# Point mutations in a minibinder against a MarR family regulator

The target is a MarR family EPS-associated transcriptional regulator from Betaproteobacteria.

Target sequence: MTPEEQASFRLLRAVQQHPEYSQRELAQAVGLSLGRTNYVLRALIEKGWVKIDRFMQSTEKVNKTAYILTPTGLHHRLMLTRNYINRKKQEYAALESELAVLLAEEGEGARSKPVTGFGGPTQQ

Starting minibinder sequence: SEKLEMKLIKAITKGLEEALENGMLEEFYKFLNKAEKKAKEKGFDKLVEYIKETKEFIEKKLSQ

Predicted complex (target, then binder):
């Protein structure tokens, strides 16, 4: 996943969870600079994945900007998530196979099963 | 009222996510028809627009 795709994924997820967040709050939530957050958000809005709207807050008497995830944007966020998970599953399966081979080559290494059923390789 | 409208839009987004993940787009579409009617009665114009966008997305998905 490219750095830009990573930033887009994190922002799309944050926008879905917190449509009331300001750009500064979104930047803090996703660990990006305000400037980079602004750039990526503008790109997402241009693609039609996020839209800007204004909502009146009854407690503050002011219109507040909301960043709303569109149905198209949600679909793309889910595709990015699925692709990431599938790639990680493939990486873990390959690592498990490699570990099993290496343990077997140690002559006696395959006798001990991983003691944690976490779905990944045994740590250390 | 507008805070409630934003909460309902967020709920529609979450509902679409669940429908996509569980293969229940037709059922969610039928729910959206009912939700649209109620949103129109309440004068929730932004919610009505979002529901229409969501229905359009589902129609495209189902036609593939």
């Amino acid at each position: 996943m490219t750095p830009e795709e990573q930033a887009s994924f994190r922002l799309l997820r944050a926008v879905q969870q917190h449509p009331e967040y300001s750009q500064r709050e979104l930047a803090q939530a996703v660990g990006l600079s305000l400037g980079r957050t602004n750039y990526v958000l503008r790109a997402l809005i241009e693609k039609g994945w996020v839209k800007i709207d204004r909502f009146m807050q009854s407690t503050e008497k002011v219109n507040k900007t909301a960043y709303i995830l569109t149905p198209t944007g949600l679909h793309h966020r889910l595709m990015l998530t699925r692709n990431y998970i599938n790639r990680k599953k493939q990486e873990y399966a390959a690592l498990e196979s490699e570990l099993a081979v290496l343990l077997a080559e140690e002559g006696e290494g395959a006798r001990s099963k991983p003691v944690t059923g976490f779905g990944g390789p045994t740590q250390q | 009222s507008e805070k409630l409208e934003m909460k309902l839009i967020k709920a529609i987004t979450k509902g679409l996510e669940e429908a996509l993940e569980n293969g229940m787009l037709e059922e969610f579409y039928k729910f959206l028809n009912k939700a649209e009617k109620k949103a129109k009665e309440k004068g929730f114009d932004k919610l009505v627009e979002y529901i229409k966008e969501t229905k359009e997305f589902i129609e495209k998905k189902l036609s593939q």

Nothing here has been measured in the laboratory: the structures and all changes in binding come from computation.

1. The first design mutates Tyr50 to Trp in helix 3 of the binder, and predicted affinity falls sharply against the starting sequence, which serves as the reference until a design improves on it. Tyr50 lies against the target's Ile68 and Pro71 and donates a hydrogen bond to the backbone of its Leu69. With tryptophan, the complex can no longer be modelled with confidence, so the new contacts are unknown. The larger indole ring may be too bulky for a space that suits a single ring. The mutation is dropped.

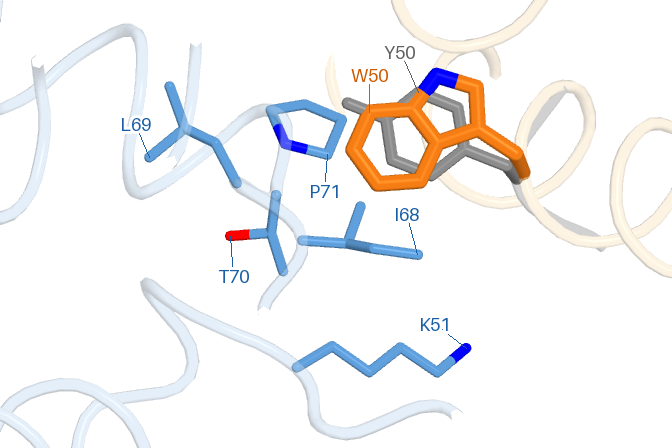
Tyr50 to Trp beside target residues Ile68, Leu69 and Pro71, with the old side chain in gray, the new one in orange and the target's residues in blue. Only one of the repeated predictions is pictured each time, with dashes for its possible hydrogen bonds; the text counts only contacts that most of the models share.

2. Mutating the same binder residue, Tyr50 to Phe, leaves predicted affinity about level. Phenylalanine keeps the ring against the target's Ile68 and Pro71 but has no hydroxyl to offer the Leu69 backbone. Elsewhere, the binder's Thr13 gains contact with target Leu74. Taken with the tryptophan result, this suggests that the size and fit of the ring matter more than the hydrogen bond. The reference keeps its tyrosine.

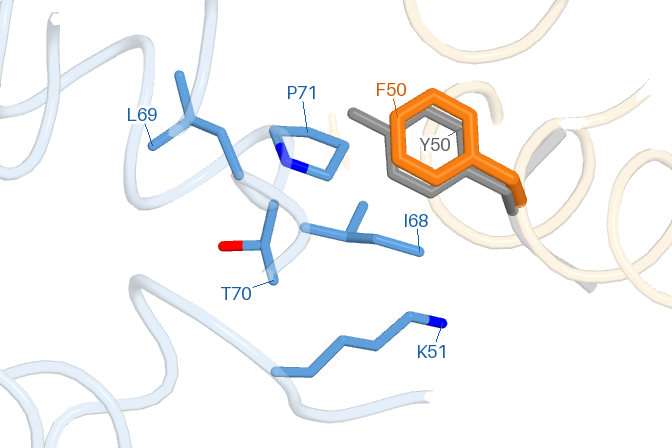
Tyr50 to Phe, shown with Ile68, Leu69 and Pro71 of the target.

3. With Glu17 to Ile, in the binder's first helix, predicted affinity falls steeply. The glutamate forms a salt bridge with the target's Arg77 and a hydrogen bond with its Gln16, while resting against its Leu74 and Leu78. The isoleucine design yields no reliable placement on the target. A branched hydrocarbon might suit the leucines, but it cannot serve either polar partner, which probably accounts for the loss. Glu17 stays.

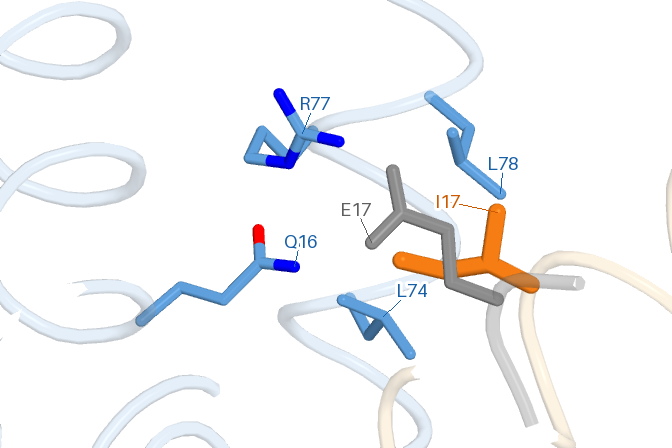
Glu17 to Ile among the target's Gln16, Leu74, Arg77 and Leu78.

4. One turn further along binder helix 1, Leu20 to Arg brings a large fall in predicted affinity. Leu20 makes a nonpolar contact with Leu78 on a helix of the target, and once it is replaced the binding mode is uncertain. A long, positively charged side chain is plausibly a poor partner for that leucine, since burying a charge costs favorable contact with water. The reference is unchanged.

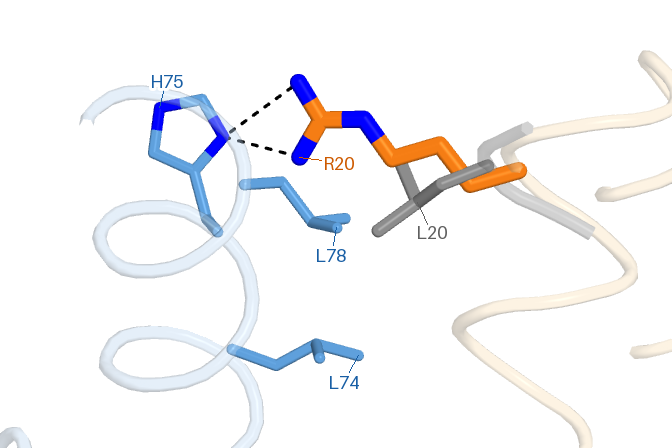
Leu20 to Arg near Leu74, His75 and Leu78 of the target.

5. The next design changes Leu16 to Trp, also in binder helix 1, and its predicted affinity is far below that of the reference. The leucine sits against the target's Pro71 and Leu74, whereas the tryptophan design gives no trustworthy arrangement of the two chains. Both side chains are hydrophobic, so the likelier difficulty is shape: a broad, rigid ring may not fit where leucine does. Leucine is retained.

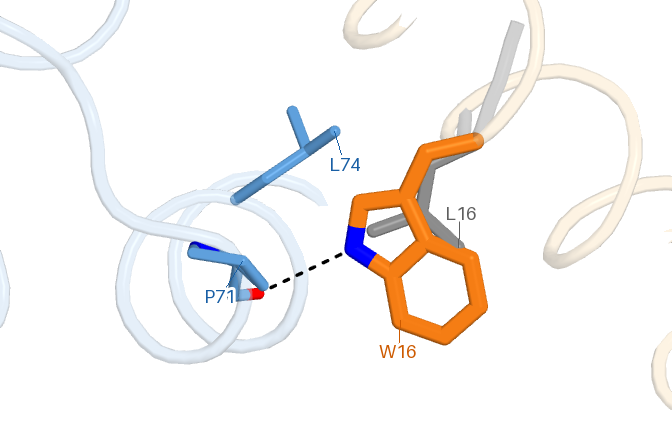
Leu16 to Trp, with the target's Pro71 and Leu74.

6. Predicted affinity also falls heavily for Met6 to Ser, near the start of binder helix 1. Methionine reaches the target's Pro19, in a loop, and its Phe55, in a strand. With serine, the model cannot settle on how the binder sits. A short polar side chain presumably leaves this nonpolar surface uncovered, and serine is also less favorable in a helix. The mutation is not kept.

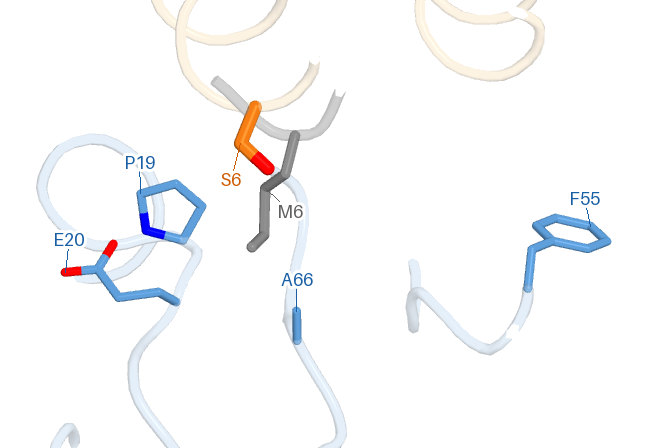
Met6 to Ser, drawn with target residues Pro19, Glu20, Phe55 and Ala66.

7. In helix 3 of the binder, Phe57 to Ile makes predicted affinity fall. The phenyl ring spans the target's Pro71, Thr72 and His75. Isoleucine still meets Pro71 and Thr72 but no longer reaches His75, and a new salt bridge between binder Glu49 and target Lys51 does not make up the difference. The reach and flat face of an aromatic ring seem to be useful on this target helix, so Phe57 remains.

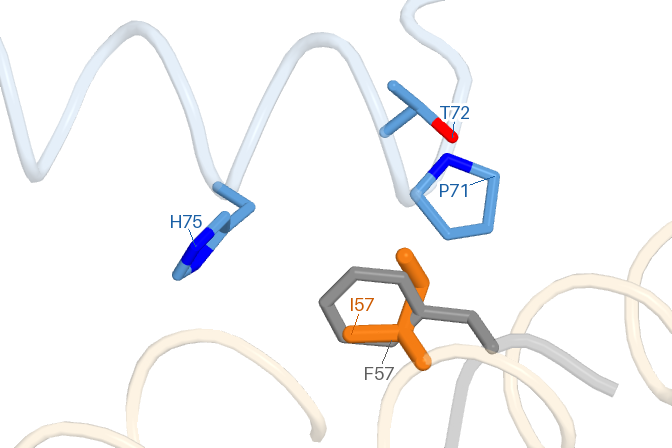
Phe57 to Ile against Pro71, Thr72 and His75 of the target.

8. Glu26 to Lys reverses a charge in helix 2 of the binder, and predicted affinity rises. Neither the glutamate nor the lysine is in lasting touch with the target, so the contacts do not explain the gain. An effect on the binder's overall charge or on its own fold is possible, but neither is demonstrated. This design becomes the reference, and Lys26 is carried forward.

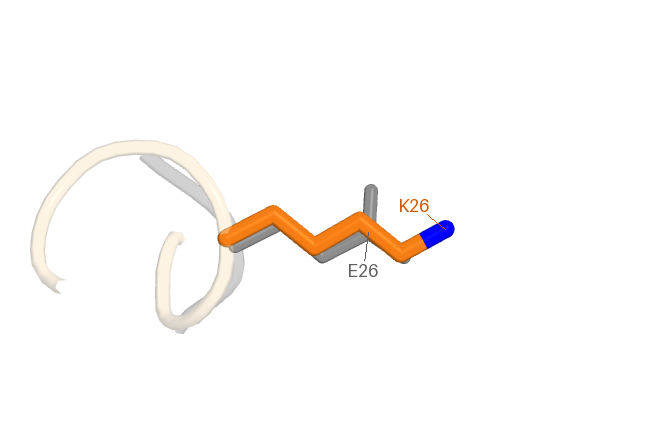
Glu26 to Lys, with no target residue near enough to be drawn.

9. When Lys46 to Tyr is made in binder helix 3, predicted affinity falls well below the new reference. Lysine lies along the target's Asp53 and Phe55, pairs its charge with Asp53 and forms a hydrogen bond to the backbone of Arg54. Tyrosine touches Arg54 and Phe55 but makes neither polar interaction, and the binder's Glu2 also loses its hydrogen bond to the backbone of target Met56. This strand appears to need a flexible, positively charged partner more than an added ring. Lys46 is kept.

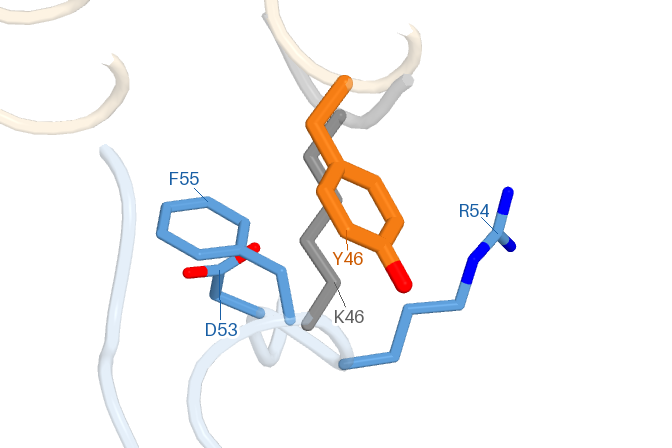
Lys46 to Tyr alongside the target's Asp53, Arg54 and Phe55.

10. Leu16 to Ala returns to binder helix 1, and the fall in predicted affinity is large. Where leucine covers the target's Pro71 and Leu74, alanine only grazes Leu74. The binder's Leu20 and Thr54 pick up contacts with target Leu74 and Pro71, respectively, without rescuing the design. Since both alanine and tryptophan fare badly, the position seems to need a nonpolar side chain of about leucine's size. The reference stands.

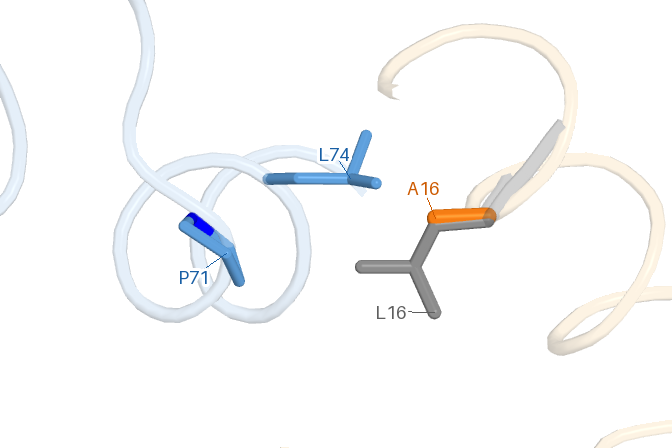
Leu16 to Ala, with Pro71 and Leu74 of the target.

11. Shortening Glu49 to Asp, in the binder's third helix, leaves predicted affinity essentially unchanged. The glutamate only brushes the target's Lys51, and the aspartate has no persistent partner on the target. The binder's Glu53 and Thr54 meanwhile come into contact with target Pro71. Position 49 appears peripheral, with little to lose from a shorter acid, and the mutation is not adopted.

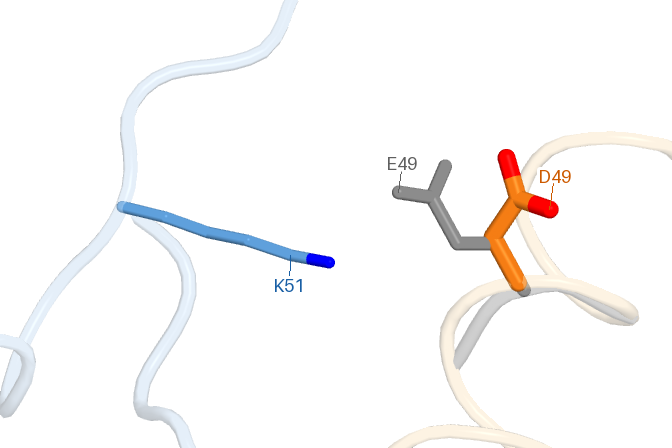
Glu49 to Asp near the target's Lys51.

12. With Met6 to Leu in binder helix 1, predicted affinity rises. In the current reference, methionine contacts the target's Pro19, Glu20 and Phe55. Leucine keeps these and adds the strand residues Ala66 and Ile68. Nearby, binder Ile9 and Lys10 regain contacts seen in the starting design, with target Ile68 and Pro19, respectively. The branched side chain probably fills this largely nonpolar hollow better than methionine does, a reading consistent with the poor result for serine. The design, carrying Leu6 and Lys26, becomes the reference.

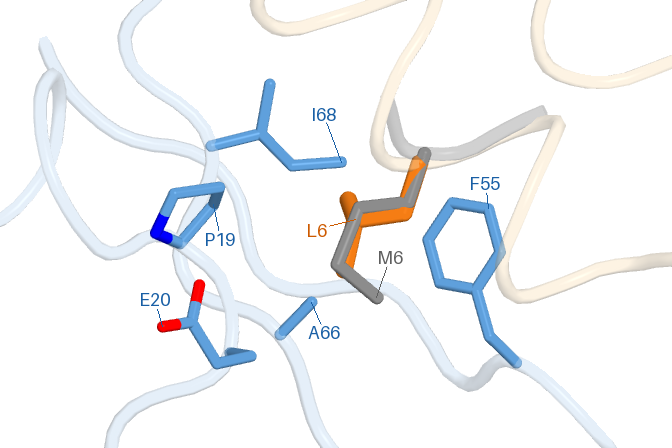
Met6 to Leu among target residues Pro19, Glu20, Phe55, Ala66 and Ile68.

13. Phe28 to Tyr adds a hydroxyl in binder helix 2, and predicted affinity holds about steady. Neither ring engages the target in a sustained way. The binder's Ile9 loses its contact with target Ile68, at no evident cost. A conservative change away from the interface seems to be tolerated but offers no advantage, so the reference retains Phe28.

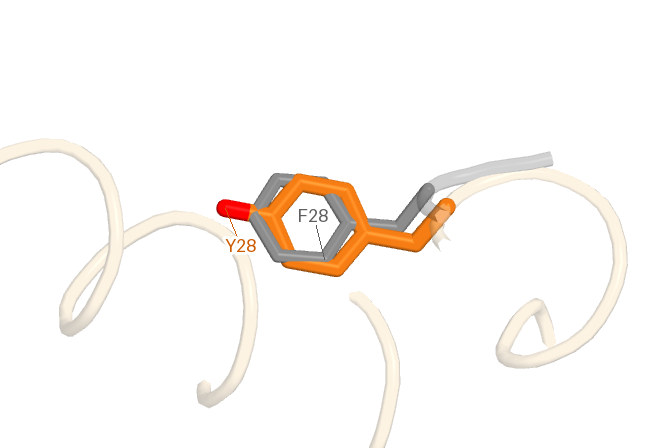
Phe28 to Tyr, with no target residue within drawing range.

14. For Glu53 to Pro, in helix 3 of the binder, predicted affinity falls. The glutamate forms a salt bridge with the target's Lys51, whereas proline makes only a glancing contact with its Pro71. Binder Tyr50 also loses contact with target Pro71, and binder Phe57 with target Thr72. Besides removing the charge, proline lacks the backbone NH needed for a helical hydrogen bond and may disturb the helix carrying these aromatic residues. The mutation is discarded.

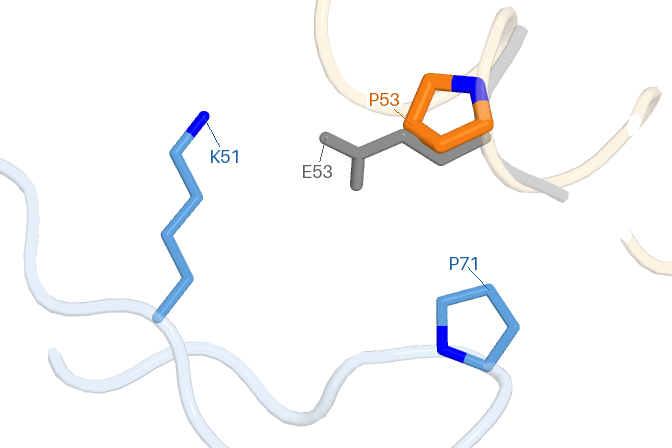
Glu53 to Pro, shown with Lys51 and Pro71 of the target.

15. Glu17 to Asp shortens the acid in binder helix 1, and predicted affinity falls. Aspartate preserves the hydrogen bond to the target's Gln16, the salt bridge with Arg77 and the contact with Leu74, but it does not reach Leu78. The decline is milder than that seen earlier with isoleucine, which suggests that the charged group matters most and that glutamate's extra methylene adds useful packing. Aspartate's weaker preference for helices may also contribute. The reference keeps Glu17.

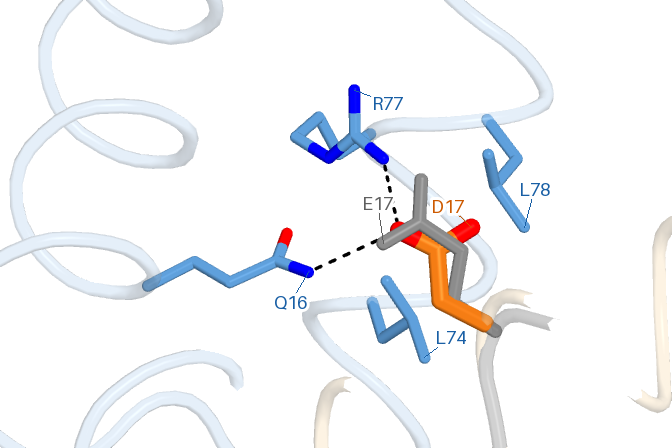
Glu17 to Asp, with the target's Gln16, Leu74, Arg77 and Leu78.

16. A design with Thr13 to Arg, midway along binder helix 1, shows a steep fall in predicted affinity. The compact threonine nestles against the target's Gln16 and Leu69, and with arginine no dependable model of the complex emerges. The helix probably approaches the target too closely here to admit a long, charged side chain, although size and charge are not tested separately. Thr13 is retained.

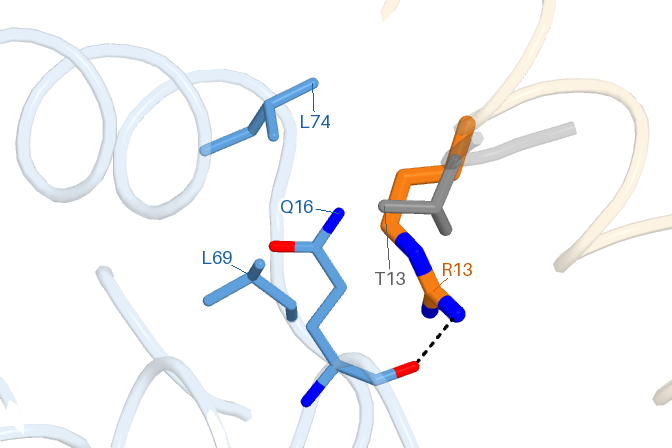
Thr13 to Arg beside target residues Gln16, Leu69 and Leu74.

17. Mutating Glu53 to Ile in binder helix 3 causes predicted affinity to fall. The salt bridge with the target's Lys51 is lost, and the isoleucine instead leans on target Pro71, as does the binder's Thr54. This added packing apparently does not replace the charge pair. Isoleucine and proline both remove that pair and both do worse, which points to the negative charge as the useful feature. The mutation is not carried forward.

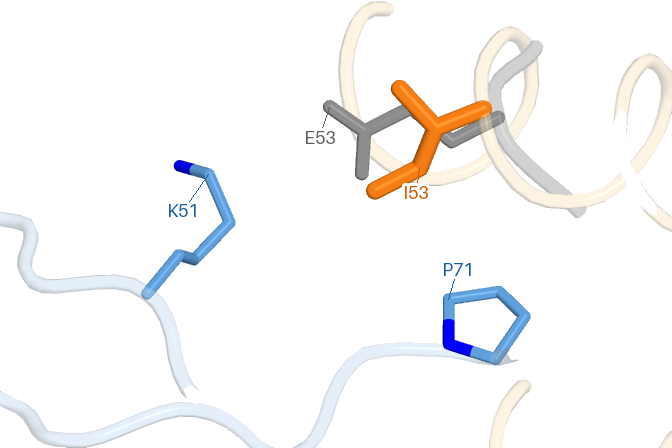
Glu53 to Ile near the target's Lys51 and Pro71.

The best design overall is the twelfth, which combines Glu26 to Lys with Met6 to Leu. Its predicted affinity is far higher than that of the starting design, and its interface is modelled with confidence.

Final sequence: SEKLELKLIKAITKGLEEALENGMLKEFYKFLNKAEKKAKEKGFDKLVEYIKETKEFIEKKLSQ

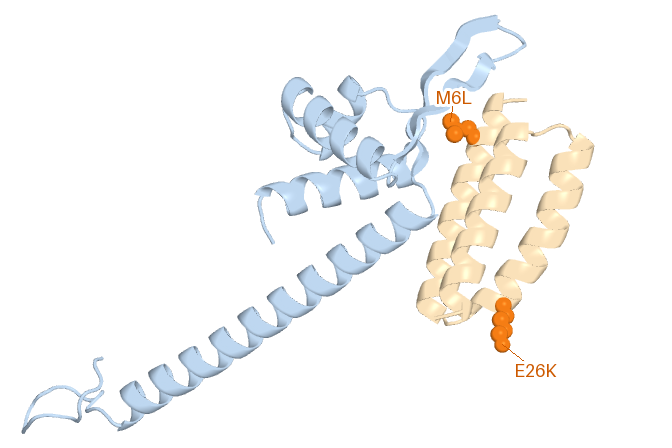
The final complex, with the target in pale blue, the binder in pale orange and the mutated side chains, Leu6 and Lys26, as orange spheres.

Against this target, the predictions favor a binder that presents closely fitted nonpolar side chains from helices 1 and 3. Leucine at binder position 6 suits the hollow formed by the target's Pro19, Phe55, Ala66 and Ile68, and leucines at 16 and 20 cover its Pro71, Leu74 and Leu78. Binder position 13 appears to need a compact residue such as threonine. Position 50 accepts tyrosine or phenylalanine, while position 57 does better with phenylalanine than with isoleucine.

The predictions also favor complementary charges around this packing: binder Glu17 with target Arg77, binder Lys46 with target Asp53, and binder Glu53 with target Lys51. Lysine is preferred at binder position 26, for reasons the contacts do not reveal, and conservative changes at 28 and 49 make little difference. The changes to avoid in the binder, as modelled, are tryptophan at 16 or 50, arginine at 13 or 20, small side chains at 6 or 16, a shorter acid at 17, proline at 53, and any exchange of these salt bridges for nonpolar contact.